# Side-chain substitutions in a minibinder against an Enterococcaceae phosphatase domain

The target is a phosphotyrosine protein phosphatase I domain-containing protein from Enterococcaceae; the sequence used may represent a single domain of it. The site combines aromatic and basic side chains on one helix with a neighbouring loop and helix bearing hydrophobic residues and arginines.

Target sequence: MKILMICQGNICRSPSAEYLLRKMLREEKLETITIESAGLLKQTDGRVIHPKIAKWLKWYGCDAHRHHATFITHKNLAEYSYIFAMDRSIEQKLRIKYAKDFQDNIYLFGEITGSKKQLDIADPMKTKRFLVTTRKINQLCRLWTSYFMEEPE

Starting binder, a minibinder of 66 residues: MSEERRRRIARARRLAFNAAQRLLDVIEELAELAPENSAEIERIREEVEGLYSRISDIIDRLEAES

Predicted structure:
Amino acid sequence: MKILMICQGNICRSPSAEYLLRKMLREEKLETITIESAGLLKQTDGRVIHPKIAKWLKWYGCDAHRHHATFITHKNLAEYSYIFAMDRSIEQKLRIKYAKDFQDNIYLFGEITGSKKQLDIADPMKTKRFLVTTRKINQLCRLWTSYFMEEPE
Amino acid sequence: MSEERRRRIARARRLAFNAAQRLLDVIEELAELAPENSAEIERIREEVEGLYSRISDIIDRLEAES
């Protein structure tokens, strides 16, 4: 099983989800689940993780200094069972432009809460709230970890 | 001594992490209970981000020196 996390730049939200979920799945001995991330902005391709995100990921025990942003066209979307969009705007772009043949594999990362208030993860490049965003993503990763532990095989 | 210093620095990071999580729990609860105070709650979130960023910078410098 392969999972792909998608945000705009692949320097804040999606690498946070990648590293945090990978760590949690390893702790639950689900290491066969592979997690990657990508972005929708070509101009950020190759950039390292945002330094404030790296700071807060370190608090959660994640070392993300080796992360490099990847533009989504470098990914073969047929490989992924789950394509997680960090917000509804990203989900819409995926459905319309990048993943027309993979509609059933696209999910909102926030949908696991069951709350309409928590569907979107705000872009910390706009809000400047990197700690709050990392914490929210960590909470969502805990919920998705529980979901994947309950899935058969 | 160097080992003891590293342990104390790690303890400081753990304490800062736990304090931030507890404070953010309070803020989330207040946001639900007092939607009319949303502007002040957002200012509090910004202040928490700034405070813990400064704390983290101090801890990061101590780790780099040890």

All structures and binding effects described here are model predictions, and experiments might show something different.

In the starting complex, binder helix 1 lies against target Trp59, Tyr60, Leu131 and Arg135. Helix 2 meets target Lys55, Trp56, Lys58 and Trp59 and the stretch from Arg129 to Leu131. Each candidate is made from, and compared with, the best design so far, called the reference. Substitutions always refer to the binder.

## Glu46Ser/Ser53Asp/Ser56Ala

With Glu46Ser/Ser53Asp/Ser56Ala, all in helix 2, the modelled interface improves, and the candidate becomes the reference. Binder Ser46 hydrogen-bonds to target Arg129, whereas the glutamate had no stable partner. Position 53 trades a hydrogen bond to target Lys55 and contact with Trp56 for salt bridges to target Lys52 and Lys55. Binder Ala56 stays against target Trp56 and Trp59, giving up the serine's Lys55 contact and hydrogen bond to Trp59. An acid near lysines and a methyl group against aromatic rings are both plausible gains, but their contributions cannot be separated.

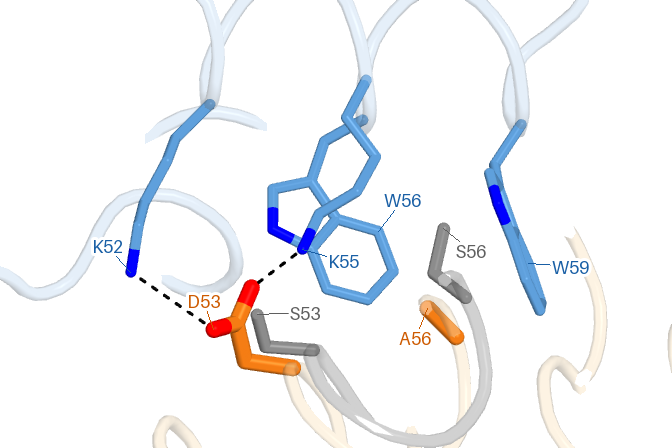
Ser56Ala and Ser53Asp, with old side chains in gray, new ones in orange, and target Lys52, Lys55, Trp56 and Trp59 in blue. Dashes in these pictures mark polar contacts in a single prediction; some don't hold up in repeat predictions, and the text doesn't count them.

## Glu49Asn

Glu49Asn is superior by the score and is carried forward. Both side chains reach from helix 2 to hydrogen-bond with the backbone of target Phe130, Leu131 and Val132. Asparagine still rests against target Arg129 and Leu131 but touches Val132 in place of Phe130. Nearby, binder Asp53 exchanges its salt bridge to target Lys52 for a hydrogen bond to Trp56. The shorter, neutral amide may satisfy the same backbone without the cost of partly burying a charge.

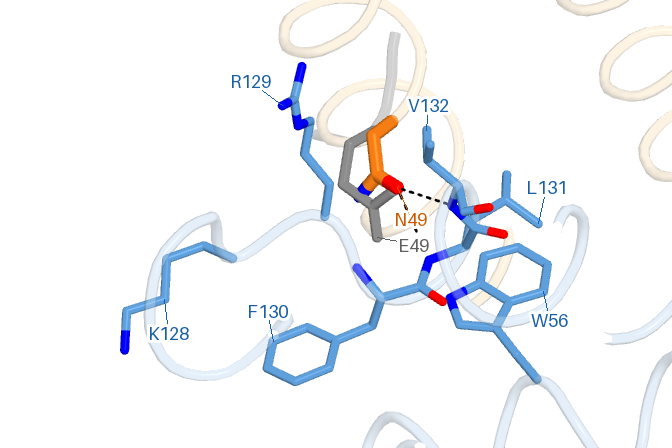
Glu49Asn beside target Trp56 and the segment from Lys128 to Val132.

## Asp60Arg

The modelled interface deteriorates sharply with Asp60Arg, which is set aside. In the reference, this helix 2 aspartate hydrogen-bonds to target Trp59. The candidate cannot be placed reliably, so its contacts are unknown. Arginine removes a hydrogen-bond acceptor and may bring positive charge too near target Lys55.

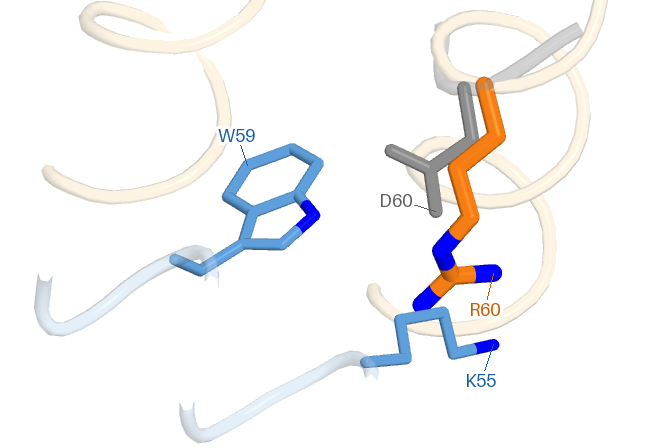
Asp60Arg laid onto the reference pose, with target Lys55 and Trp59.

## Arg13Ile

By the score, Arg13Ile is inferior, and the reference stands. Either side chain at this helix 1 position lies against target Trp59. Binder Asp60, however, loses its hydrogen bond to that tryptophan and pairs with target Lys55 instead. Arginine's long, flat-ended side chain may suit the indole ring and its surroundings better than a branched hydrocarbon.

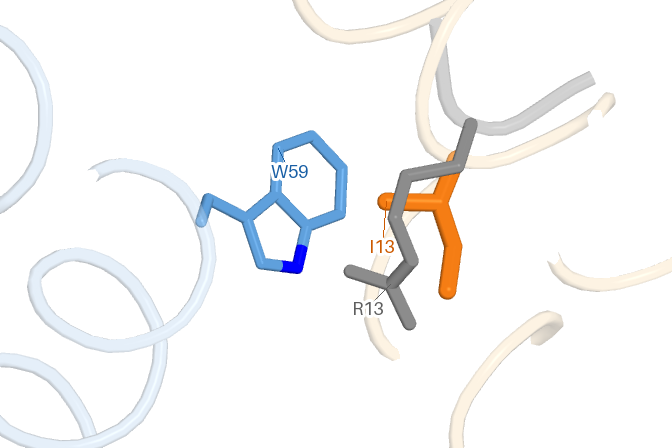
Arg13Ile next to target Trp59.

## Asp57Gln

Asp57Gln gives a candidate that is far inferior by the score and is not kept. The aspartate, in helix 2, forms a salt bridge with target Lys55, and with glutamine no dependable binding arrangement emerges. Since glutamine can still form hydrogen bonds, the negative charge or the shorter reach probably matters.

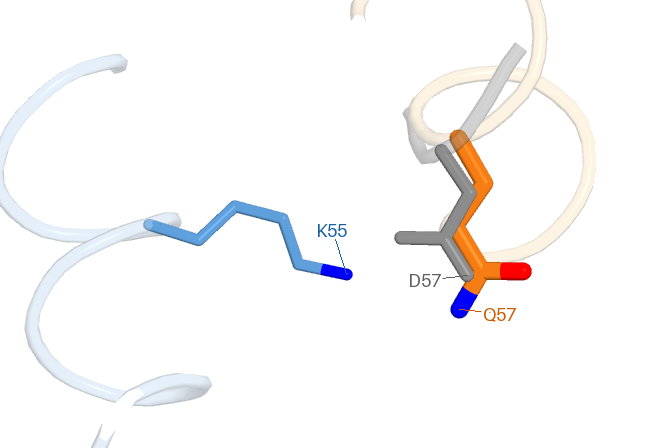
Asp57Gln superimposed on the reference pose, beside target Lys55.

## Asp53Met

With Asp53Met, the modelled interface deteriorates greatly, so aspartate stays. Binder Asp53 hydrogen-bonds to target Trp56, while the methionine variant's position on the target is uncertain. Serine and aspartate both make polar contacts here, which suggests that this lysine-flanked spot suits a short polar group better than a long nonpolar one.

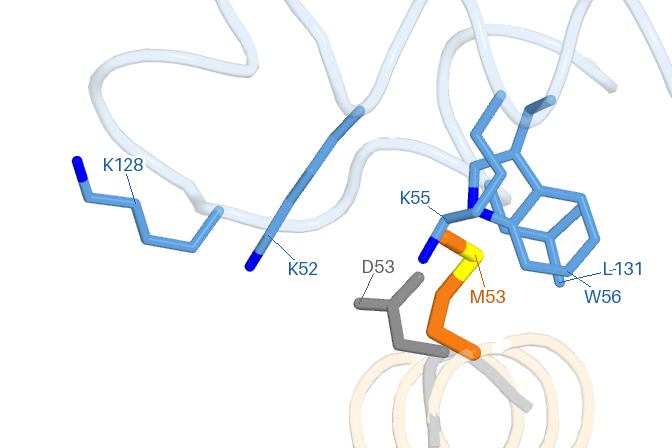
Asp53Met laid onto the reference pose, among target Lys52, Lys55, Trp56, Lys128 and Leu131.

## Arg13Tyr

Arg13Tyr is markedly inferior by the score and is dropped. The tyrosine leaves the arginine's partner, target Trp59, to touch and hydrogen-bond with Lys55. Binder Arg14 now meets Trp59, Ala16 loses it, and binder Gln21 no longer hydrogen-bonds to target Tyr60. The new bond appears to come at the price of a shift in helix 1.

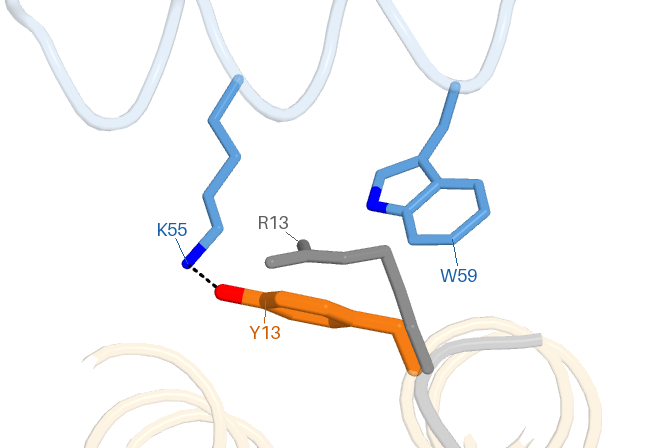
Arg13Tyr with target Lys55 and Trp59, the old binder laid onto the new pose.

## Glu28Asp

Glu28Asp improves the modelled interface and joins the reference. Both acids form a salt bridge from helix 1 to target Arg135, so the contacts do not explain the gain. One possibility is that the shorter side chain gives up less freedom of motion when it pairs.

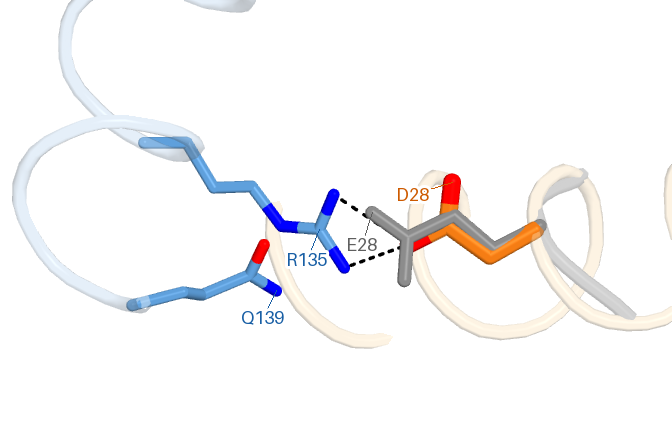
Glu28Asp with target Arg135 and Gln139.

## Asn49Glu

The reversion Asn49Glu is inferior by the score, and asparagine is retained. Glutamate keeps the hydrogen bonds to the target backbone but leans on Phe130 instead of Val132. Binder Tyr52 and Asp53 lose their contacts with target Trp56, and binder Ser46 no longer nestles against Arg129. New polar contacts from binder Glu42 to target Arg129 and from Asp53 to target Lys52 apparently do not compensate.

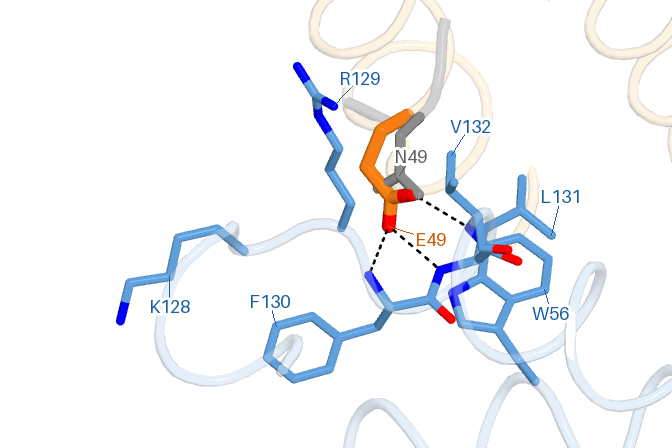
Asn49Glu beside target Trp56 and residues Lys128 to Val132.

## Ile27Val

Under Ile27Val the modelled interface deteriorates substantially, leaving the reference unchanged. Neither residue at this helix 1 position has a lasting contact with the target. Even so, binder Ala16 parts from target Trp59 and binder Gln21 loses its bond to Tyr60, while binder Arg14 and Phe17 gain tryptophan contacts. The effect is presumably indirect, perhaps through looser packing within the binder.

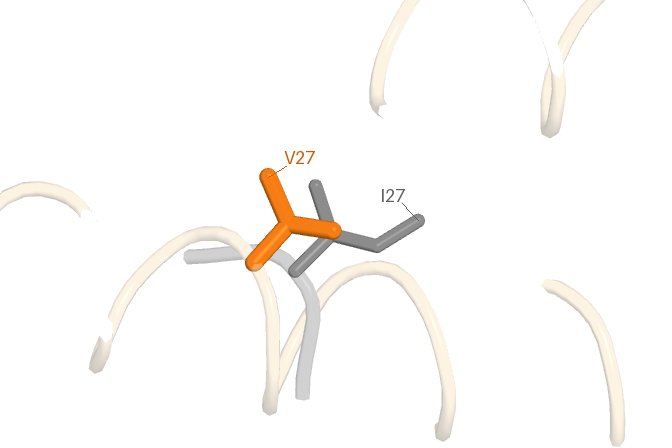
Ile27Val, with no target residue near enough to be drawn.

## Leu24Tyr/Ser46Arg/Asp57Asn

The combination Leu24Tyr/Ser46Arg/Asp57Asn is far inferior by the score and is discarded. In the reference, binder Leu24 sits against target Leu131 and Arg135, Ser46 bonds to target Arg129, and Asp57 pairs with target Lys55. The candidate yields no trustworthy complex. Crowding at 24, repulsion between arginines at 46 and the lost charge at 57 could each contribute.

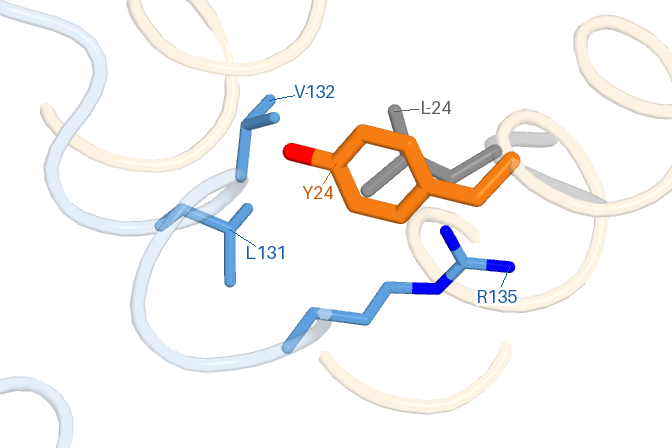
Leu24Tyr laid onto the reference pose, with target Leu131, Val132 and Arg135.

## Asp25Tyr

Asp25Tyr causes a large deterioration in the modelled interface and is not adopted. The aspartate, in helix 1, shares target Arg135 with binder Asp28, each forming a salt bridge. The variant's placement is unresolved, but a bulky, neutral ring is probably a poor replacement for that charge pairing.

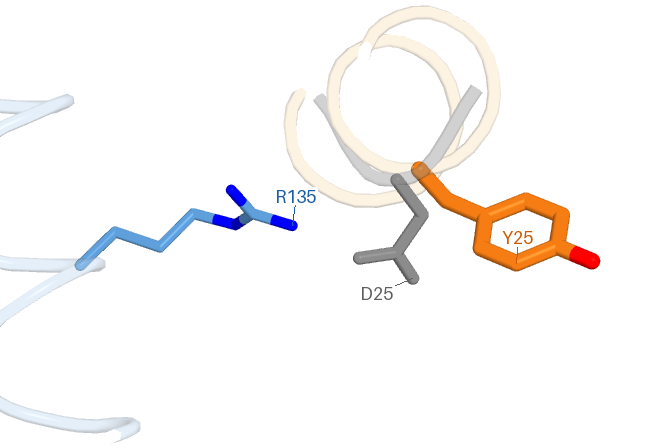
Asp25Tyr superimposed on the reference pose, next to target Arg135.

## Leu24Ile

By the score, Leu24Ile is greatly inferior, and leucine remains. Both isomers contact target Leu131 and Arg135 from helix 1, and the candidate even adds contacts, including a hydrogen bond from binder Asn49 to the backbone of target Lys128. The contacts therefore do not account for the result. Isoleucine branches closer to the backbone and may fit this helical position less well.

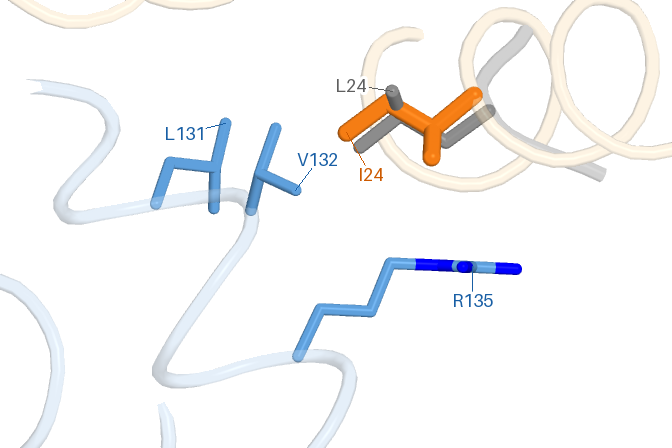
Leu24Ile against target Leu131, Val132 and Arg135.

## Asn49Ile

The modelled interface deteriorates severely with Asn49Ile, and the reference holds. Isoleucine still touches target Leu131 and Val132 but loses Arg129, and its side chain cannot hydrogen-bond to the target backbone. Glutamate keeps those bonds and costs less, which suggests that they are central to this position.

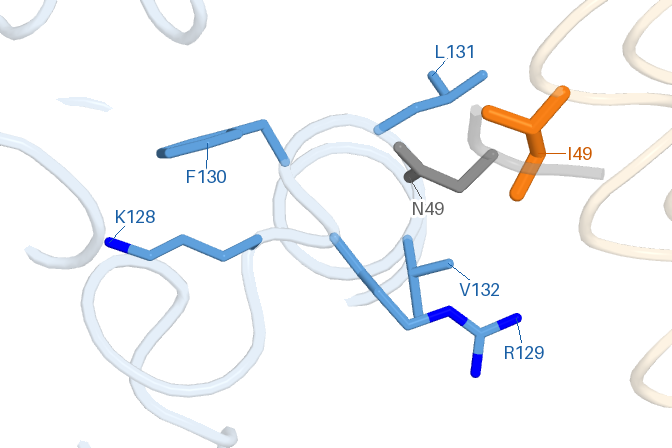
Asn49Ile beside the target segment from Lys128 to Val132.

## Ala20Lys

Ala20Lys proves far inferior by the score and is left behind. The alanine, in helix 1, only grazes target Leu131, and the lysine variant has no well-defined bound position. Sparse contact need not mean spare room: a long, charged side chain probably fits poorly near target Trp56 and Leu131.

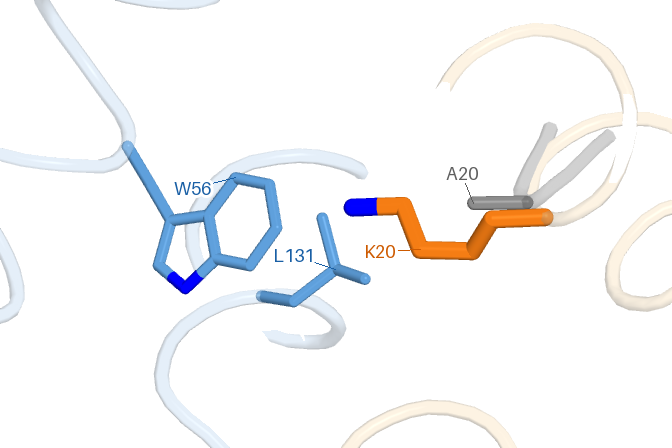
Ala20Lys laid onto the reference pose, with target Trp56 and Leu131.

## Phe17Tyr

With Phe17Tyr the modelled interface deteriorates, so phenylalanine is kept. The original ring, in helix 1, rests on target Trp59 and Tyr60. Tyrosine contacts target Trp56, Trp59 and Leu131 and hydrogen-bonds to Tyr60. Meanwhile binder Gln21 loses its own bond to Tyr60, and binder Ala16 and Ser46 lose packing. The same losses accompany Arg13Tyr and Ile27Val, hinting at a shared, less favorable seating of the binder.

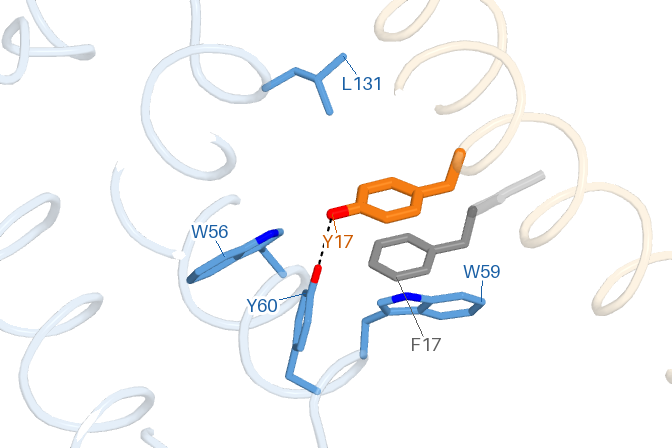
Phe17Tyr among target Trp56, Trp59, Tyr60 and Leu131.

## Tyr52Phe

Tyr52Phe is superior by the score and becomes part of the reference. Both rings lie against target Trp56 from helix 2, and no change in contacts explains the difference. The hydroxyl has no evident partner on the target, so removing it may spare the cost of taking a polar group out of water.

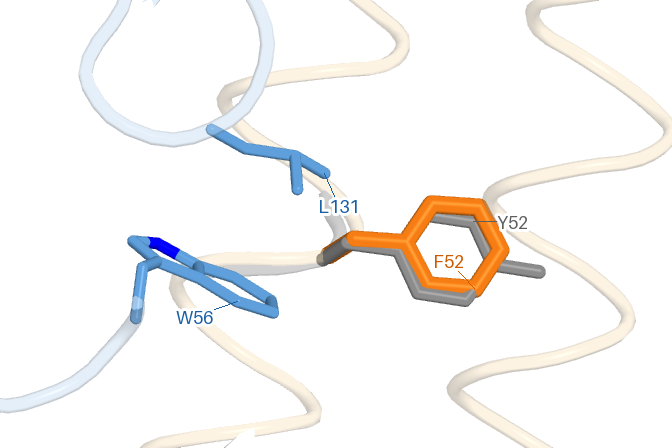
Tyr52Phe with target Trp56 and Leu131.

## Asp25Tyr/Asp28Trp/Asn49Lys

With Asp25Tyr/Asp28Trp/Asn49Lys, the modelled interface deteriorates steeply, and none of the substitutions is kept. They remove the acids that pair with target Arg135 and the amide that bonds to the backbone of target Leu131 and Val132. No reliable complex is predicted. Asp25Tyr is very damaging alone, so the effects of the other two cannot be judged.

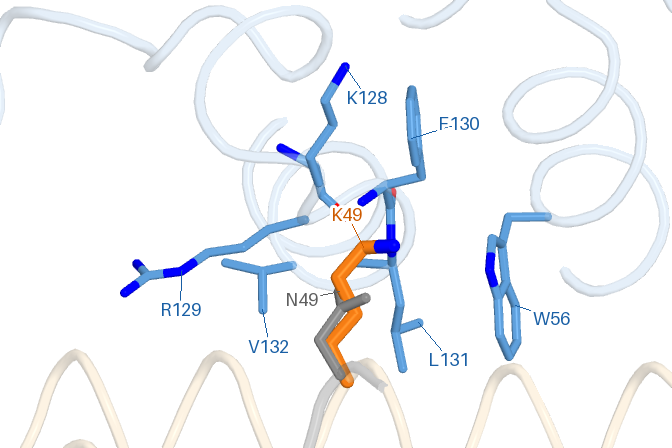
Asn49Lys laid onto the reference pose, with target Trp56 and Lys128 to Val132.

## The resulting design and what the target favors

The best design carries Glu28Asp/Glu46Ser/Glu49Asn/Tyr52Phe/Ser53Asp/Ser56Ala. It is far superior to the start by the score, and its interface is predicted with confidence.

Final sequence: MSEERRRRIARARRLAFNAAQRLLDVIDELAELAPENSAEIERIRSEVNGLFDRIADIIDRLEAES

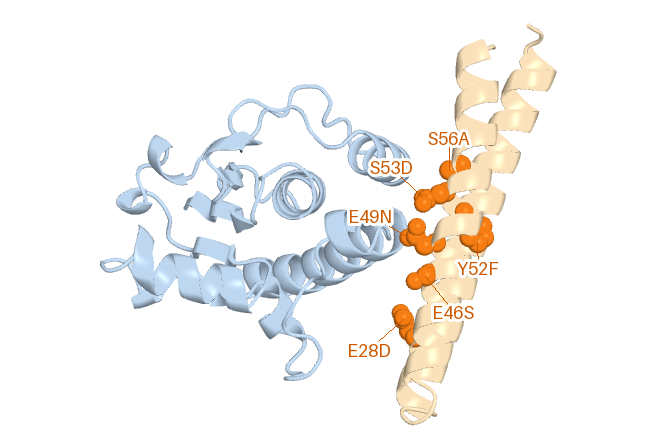
The whole final complex, with the target in pale blue, the binder in pale orange, and side chains that differ from the start as orange spheres.

The predictions favor a closely fitted nonpolar centre. Binder Phe17 covers target Trp59 and Tyr60, binder Phe52 meets target Trp56, and binder Leu24 lies on target Leu131 and Arg135. Phenylalanine is preferred to tyrosine at both 17 and 52, and leucine to isoleucine at 24. Alanine suits positions 20 and 56, and arginine is the best residue tried at 13, beside target Trp59.

Around this centre, the predictions favor short polar side chains. Binder Asp25 and Asp28 pair with target Arg135, and binder Asp57 with target Lys55, while binder Asp53 and Asp60 accept hydrogen bonds from the target's tryptophans. At 49, asparagine is the preferred partner for the backbone of target Leu131 and Val132. Binder Glu42 and Ser46 meet target Arg129, although Glu42 is never varied, and the gain from Ser46, Asp53 and Ala56 is established only for the group.

The models disfavor replacing the interface aspartates with neutral or basic residues, placing a long charged side chain at 20, and removing the hydrogen-bonding group at 49. They also disfavor trimming binder Ile27, which may support the interface without touching the target. Added contacts are not enough in themselves, particularly when binder Ala16 and Gln21 lose their hold on target Trp59 and Tyr60.